Edits to a minibinder against the UPF0102 protein EYC71_09115

Target, the UPF0102 protein EYC71_09115 from Gammaproteobacteria (possibly one domain of it): MQVMRSSGSLFENIALAHVKAQGLSLLERNFNCRFGEIDLILREGNVVVFLEVRYRKSQAFGGAMQSIGSHKRERLLKAASLFLQSRPEFARNACRFDVMAIAGSAQQPDINWQRNAFEAC

Starting binder, 89 residues: QYIFIDGIDVPGSEKIEMSALASLNPEKNEYEVDIYYRRKAGSLAEIKAFMEAKKDEIKKVVTEKLREKLKKEYGEKGKNIKIVIKDLN

Here is the predicted structure of the unmutated complex.
Amino acid sequence: MQVMRSSGSLFENIALAHVKAQGLSLLERNFNCRFGEIDLILREGNVVVFLEVRYRKSQAFGGAMQSIGSHKRERLLKAASLFLQSRPEFARNACRFDVMAIAGSAQQPDINWQRNAFEAC
Amino acid sequence: QYIFIDGIDVPGSEKIEMSALASLNPEKNEYEVDIYYRRKAGSLAEIKAFMEAKKDEIKKVVTEKLREKLKKEYGEKGKNIKIVIKDLN
Repeated sequence: MQVMRSSGSLFENIALAHVKAQGLSLLERNFNCRFGEIDLILREGNVVVFLEVRYRKSQAFGGAMQSIGSHKRERLLKAASLFLQSRPEFARNACRFDVMAIAGSAQQPDINWQRNAFEAC
Repeated sequence: QYIFIDGIDVPGSEKIEMSALASLNPEKNEYEVDIYYRRKAGSLAEIKAFMEAKKDEIKKVVTEKLREKLKKEYGEKGKNIKIVIKDLN
């Protein structure tokens, strides 16, 4: 049995396909720095969107839309700032942070896309 | 002031695309350098282990490239500007 080798997780690919269908375009994926990793970085018009993708196999009580803790939020803000500084073409763009929770199976995903999941830029 | 550093490659770095951003700290007369990368293949754990194992070689390449850019920007006085490369861990 071969291990699948890809540049992203299956659910990251599902998330990307979903946001592209809604008119967003991909700027970067799997951006890594000392503050952590940002899953997907997208553009919606003049807004840079930092998207966290989360997966749970089932939607037991409460679901997969847990809040992002303050430590994780702080690190995401710092990583996003580094990305924006490294791309001067986006220096004046607004930005936001979204969370996409994916539940169910890859064949029948239940997608919950929360725009502006926490205070951003 | 920012200085962008692209084309950071070391033996074995084929699974990543690596760059750095140098930011001037005028109070200390130094550039603080953040390394960032995009994973093209491999697990995050595998790549983090590689980055740690190669960190001195990566810092050397980044330092060499930044020194070239500082000489172009500041001439011989660029040799007096300290370079501090932030650890990825």

The binder's third strand pairs with the target backbone at N32, and its side chains reach target E28, F31, R34 and E37. Its first two strands rest against target L82, Q85, S86 and P88, in and just after a helix. All structures and outcomes here are unverified predictions from a structural model. Edits are always to the binder, and each design is compared with the parent sequence, the best so far.

Design 1. L21N+K40H. L21, in the second strand, packs against target L82 and Q85; loop residue K40 has no stable contact. The pair is predicted to impair binding. N21 only grazes the target helix and H40 stays free, although binder Y36 gains contact with target C33 and binder R39 a backbone hydrogen bond to target N30. Lost hydrophobic packing at 21 is a plausible cause.

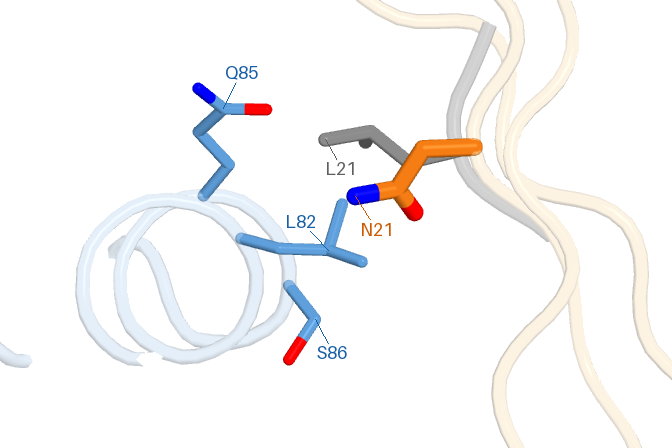
L21N beside target L82, Q85 and S86, with the old side chain gray, the new one orange and target residues blue. The close-ups each come from a single predicted structure, whose polar contacts are dashed; the discussion ignores those that don't recur across predictions.

Design 2. Y37W. Y37, in the third strand, packs on target N32 and shares a backbone hydrogen bond with it. Predicted binding is essentially unchanged, and the parent sequence stays. W37 keeps both interactions and reaches target C33, but binder L88 leaves target C33 and R34, and binder K86 sits near the like-charged R34. These changes may cancel.

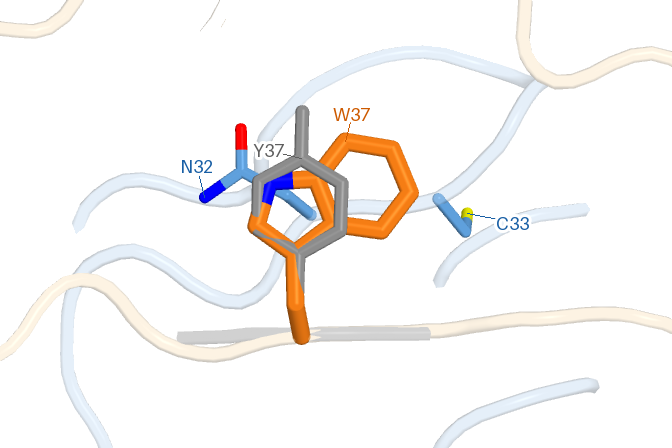
Y37W with target N32 and C33.

Design 3. F4Y+Y36K. F4, in the first strand, lies against target S86 and P88, and Y36, in the third, against target F31 and S86. This design is predicted to bind far worse. No reliable bound arrangement emerges, so new contacts cannot be read. Lysine may be a poor substitute for a ring beside F31, but F4Y could also contribute.

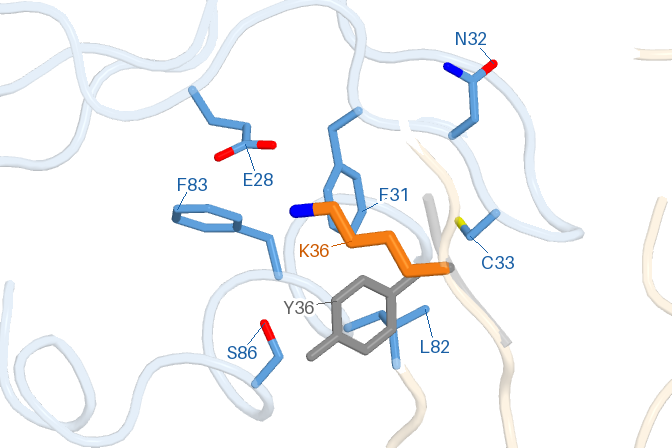
Y36K overlaid on the parent pose, with target F31, S86 and nearby residues.

Design 4. D34E+K40L. D34, in the third strand, forms a salt bridge with target R34 and touches target L82; K40 has no lasting partner. The predicted effect is strongly negative, leaving the binder's placement uncertain. Glutamate keeps the charge but may carry it too far, and a leucine at 40 could disturb the loop.

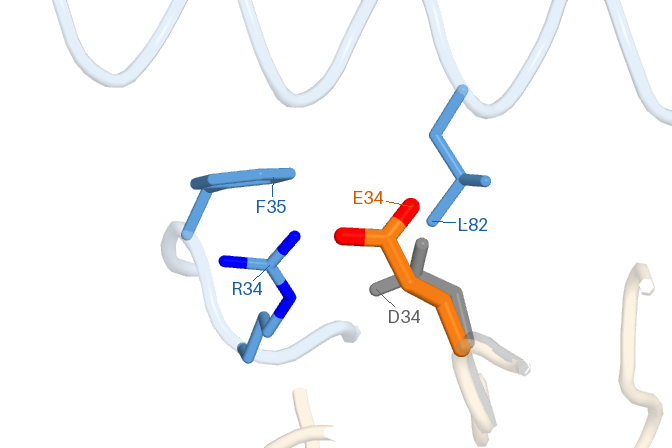
D34E overlaid on the parent pose, with target R34, F35 and L82.

Design 5. Y36E+D87Y. Y36 packs on target F31 and S86, while loop residue D87 brushes target R34. Together the edits are predicted to destabilize the complex severely, and no dependable pose results. As in design 3, a charge replaces the ring at 36, suggesting a need for nonpolar packing, though neither design isolates it.

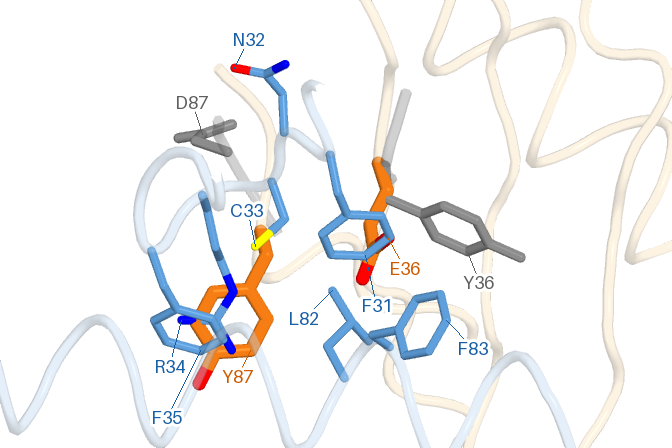
Y36E and D87Y overlaid on the parent pose, with target F31, R34 and nearby residues.

Design 6. L44K. L44, in the binder's first helix, makes only glancing contact with target N32 and E37. The edit is predicted to improve binding, and this design becomes the parent sequence. K44 forms salt bridges with target E12, E37 and D39 and packs on E37, while binder R39 gains a backbone hydrogen bond to target N30. A long, positive side chain probably complements this acidic cluster as leucine could not.

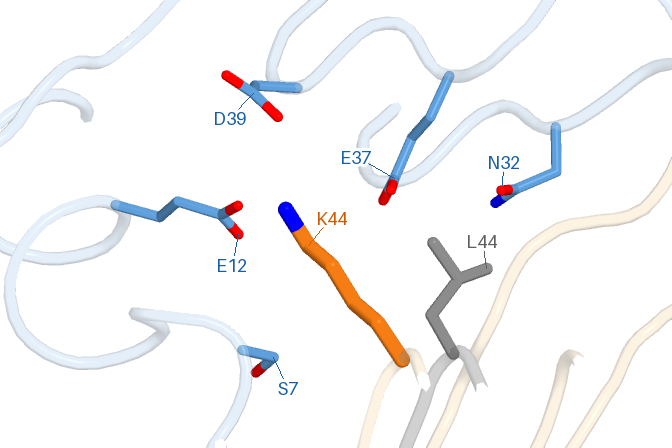
L44K with target S7, E12, N32, E37 and D39.

Design 7. R38Y. R38, in the third strand, lies against target E28. Tyrosine here is predicted to diminish binding sharply, with no well-defined complex. A rigid, neutral ring likely suits the neighboring glutamate less than a flexible, positive arginine.

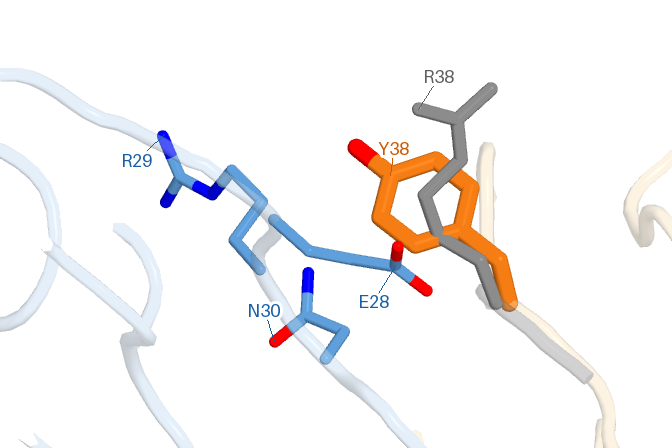
R38Y overlaid on the parent pose, with target E28, R29 and N30.

Design 8. R38K+K86H. R38 contacts target E28, and loop residue K86 packs on target R34. The design is predicted to bind worse. K38 and H86 keep those partners, but binder K44 no longer packs on target E37. The contacts explain little; arginine's broad charged group may fit better at 38, or histidine may be responsible.

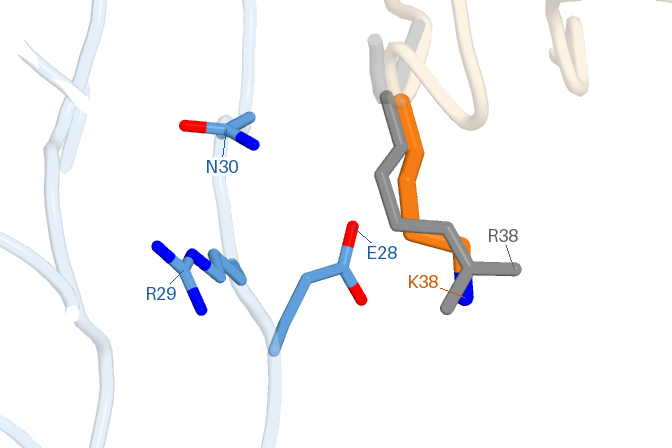
R38K with target E28, R29 and N30.

Design 9. L21F+Y37R. L21 sits against target L82 and Q85, and Y37 pairs with target N32. The combination is predicted to impair binding greatly, and its pose is unreliable. Phenylalanine may crowd the target helix, or position 37 may need an aromatic side chain.

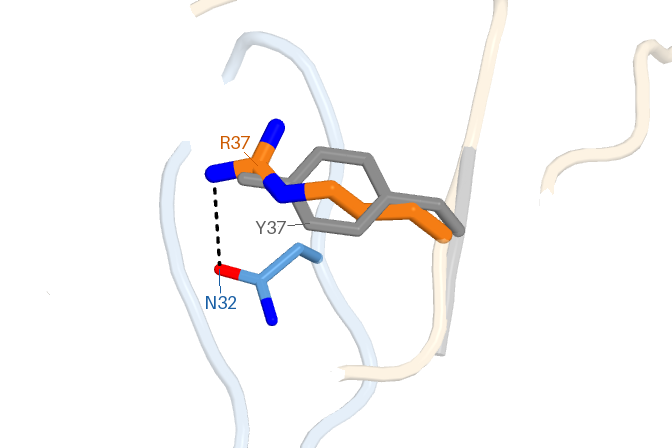
Y37R with target N32.

Design 10. A45L. A45 follows K44 in the binder's helix and has no persistent target contact. The predicted effect is negative and large, with no credible placement. The contacts offer no explanation, though added bulk might shift the helix that presents K44.

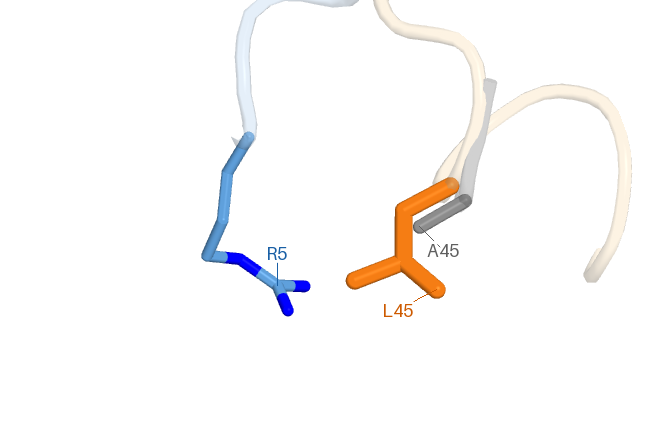
A45L overlaid on the parent pose, with target R5.

Design 11. Y2F. Y2, in the first strand, packs on target Q85. Removing its hydroxyl is predicted to destabilize the complex markedly, leaving the pose unresolved. The hydroxyl may suit the polar surroundings, but no hydrogen bond to the target is seen, so the reason is unclear.

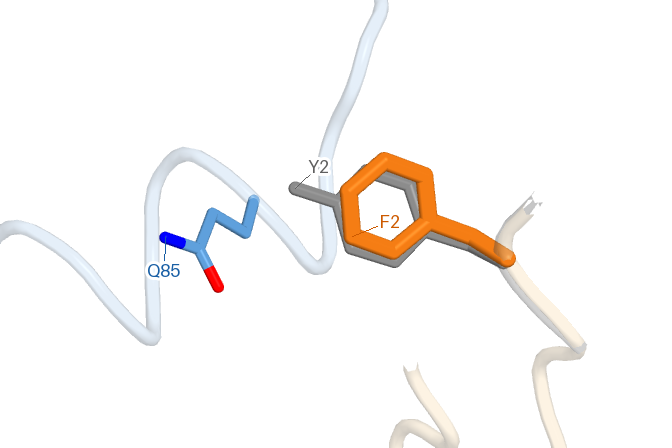
Y2F overlaid on the parent pose, with target Q85.

Design 12. D34V+Y36W. D34 pairs with target R34, and Y36 rests on target F31 and S86. This design is predicted to bind much worse and finds no trustworthy position. Valine cannot form the salt bridge, and tryptophan, though aromatic, may be too large; either could account for the loss.

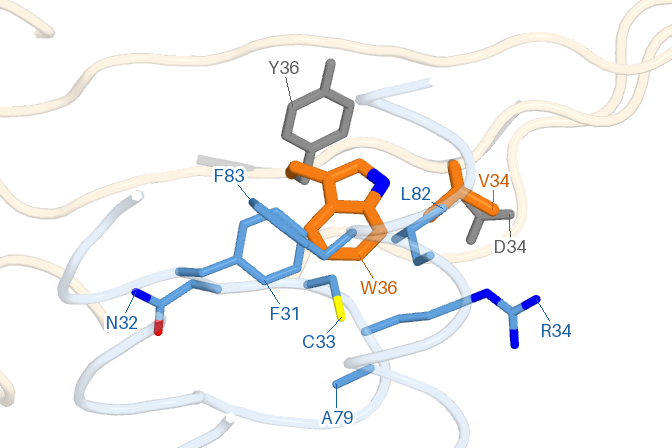
Y36W and D34V overlaid on the parent pose, with target F31, R34, L82 and nearby residues.

Design 13. L21Y+D87Y. L21 contacts target L82 and Q85, while D87 is at the fringe of target R34. The edits are predicted to diminish binding heavily, and the docking is uncertain. A ring at 21 may again be too bulky, but D87Y, shared with design 5, is also suspect.

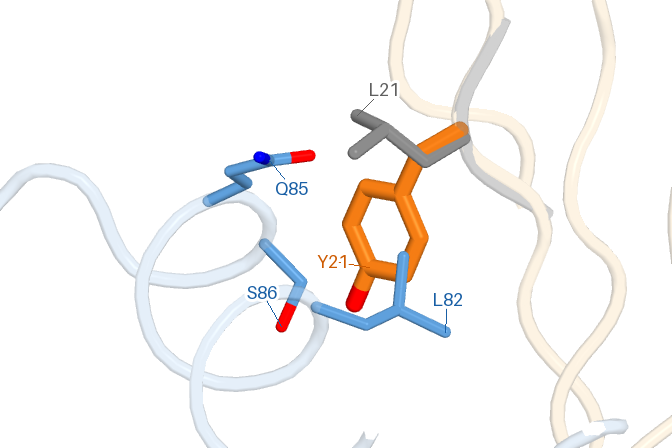
L21Y overlaid on the parent pose, with target L82, Q85 and S86.

Design 14. L21I+Y37W. L21 packs on the target helix, and Y37 on target N32. The predicted effect is strongly negative, without a reliable pose. Since Y37W alone was neutral in the starting sequence, L21I is the likelier cause. Isoleucine branches closer to the backbone and may not reproduce leucine's fit.

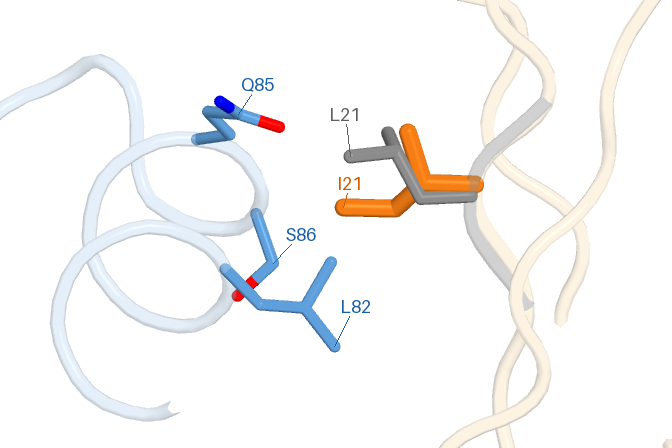
L21I overlaid on the parent pose, with target L82, Q85 and S86.

Design 15. L21I+I35V. L21 meets target L82 and Q85; I35, in the third strand, skims target N32, C33 and R34. These conservative edits are predicted to impair binding severely, leaving no defined arrangement. The recurrence of L21I supports a shape requirement at 21, although I35V is untested alone.

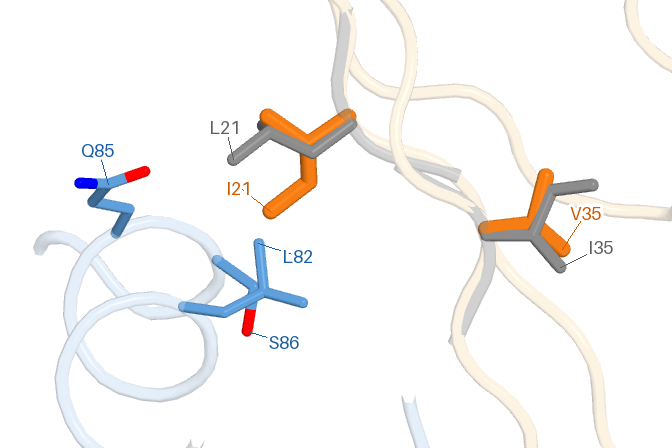
L21I, from the L21I+I35V variant, overlaid on the parent pose with target L82, Q85 and S86.

Design 16. Y36K+R38K. Y36 covers target F31 and S86, and R38 lies beside target E28. The pair is predicted to destabilize the complex greatly, and the pose is in doubt. R38K was compatible with a defined pose in design 8, which points toward the lost ring at 36.

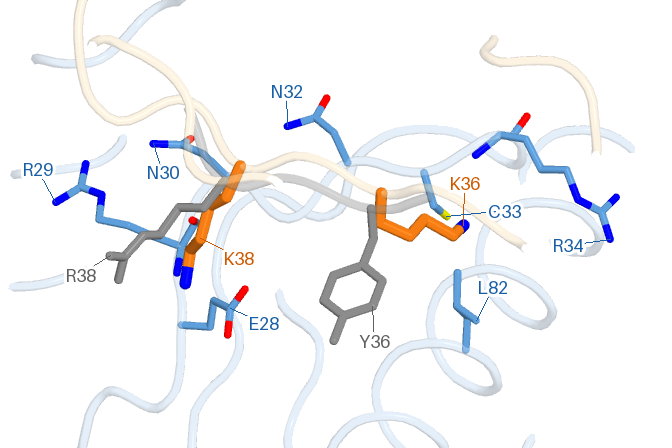
Y36K and R38K overlaid on the parent pose, with target E28, N32, L82 and nearby residues.

Design 17. Y37W+K86P. Y37 pairs with target N32, and K86 packs on target R34. The edits are predicted to boost binding, and both are kept. W37 retains the backbone hydrogen bond and packs on target N32 and C33, while P86 stays against R34. Binder E32 gains a salt bridge with target R34 and binder Y36 reaches target L82, though binder L88 loses its contacts. Proline removes the like charge seen near R34 in design 2 and may stiffen the loop, but whether it helps without W37 is unknown.

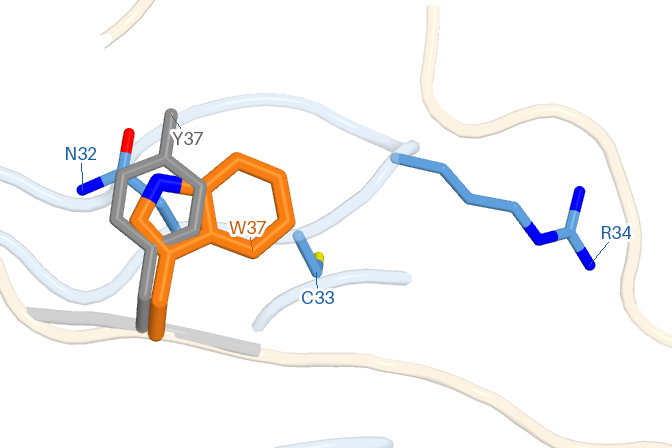
Y37W with target N32, C33 and R34.

The best design overall is design 17, carrying L44K+Y37W+K86P. It is predicted to bind far better than the starting sequence, with a confidently modelled interface.

Final binder: QYIFIDGIDVPGSEKIEMSALASLNPEKNEYEVDIYWRRKAGSKAEIKAFMEAKKDEIKKVVTEKLREKLKKEYGEKGKNIKIVIPDLN

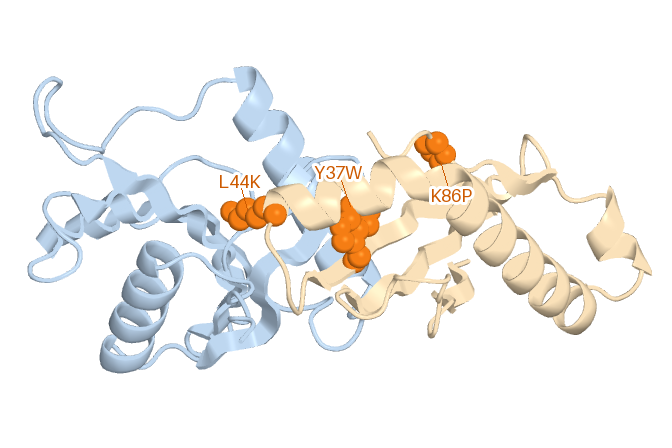
The final complex, with the target pale blue, the binder pale orange and side chains that differ from the start as orange spheres.

For this target, the predictions favor a binder strand paired with the backbone at target N30 and N32, through binder R39 and an aromatic residue at 37. Positive side chains belong opposite the target's acids: K44 at E12, E37 and D39, R39 at E37, and R38 at E28. Around target R34, they favor binder D34 and E32, with an uncharged proline at 86 alongside W37. Binder Y2, F4, L21 and Y36 supply the packing against target F31, L82, Q85, S86 and P88.

The single edits argue against phenylalanine at 2, tyrosine at 38 and leucine at 45. Less directly, the paired edits argue against replacing L21 or D34, even with close relatives, and against a charge at 36.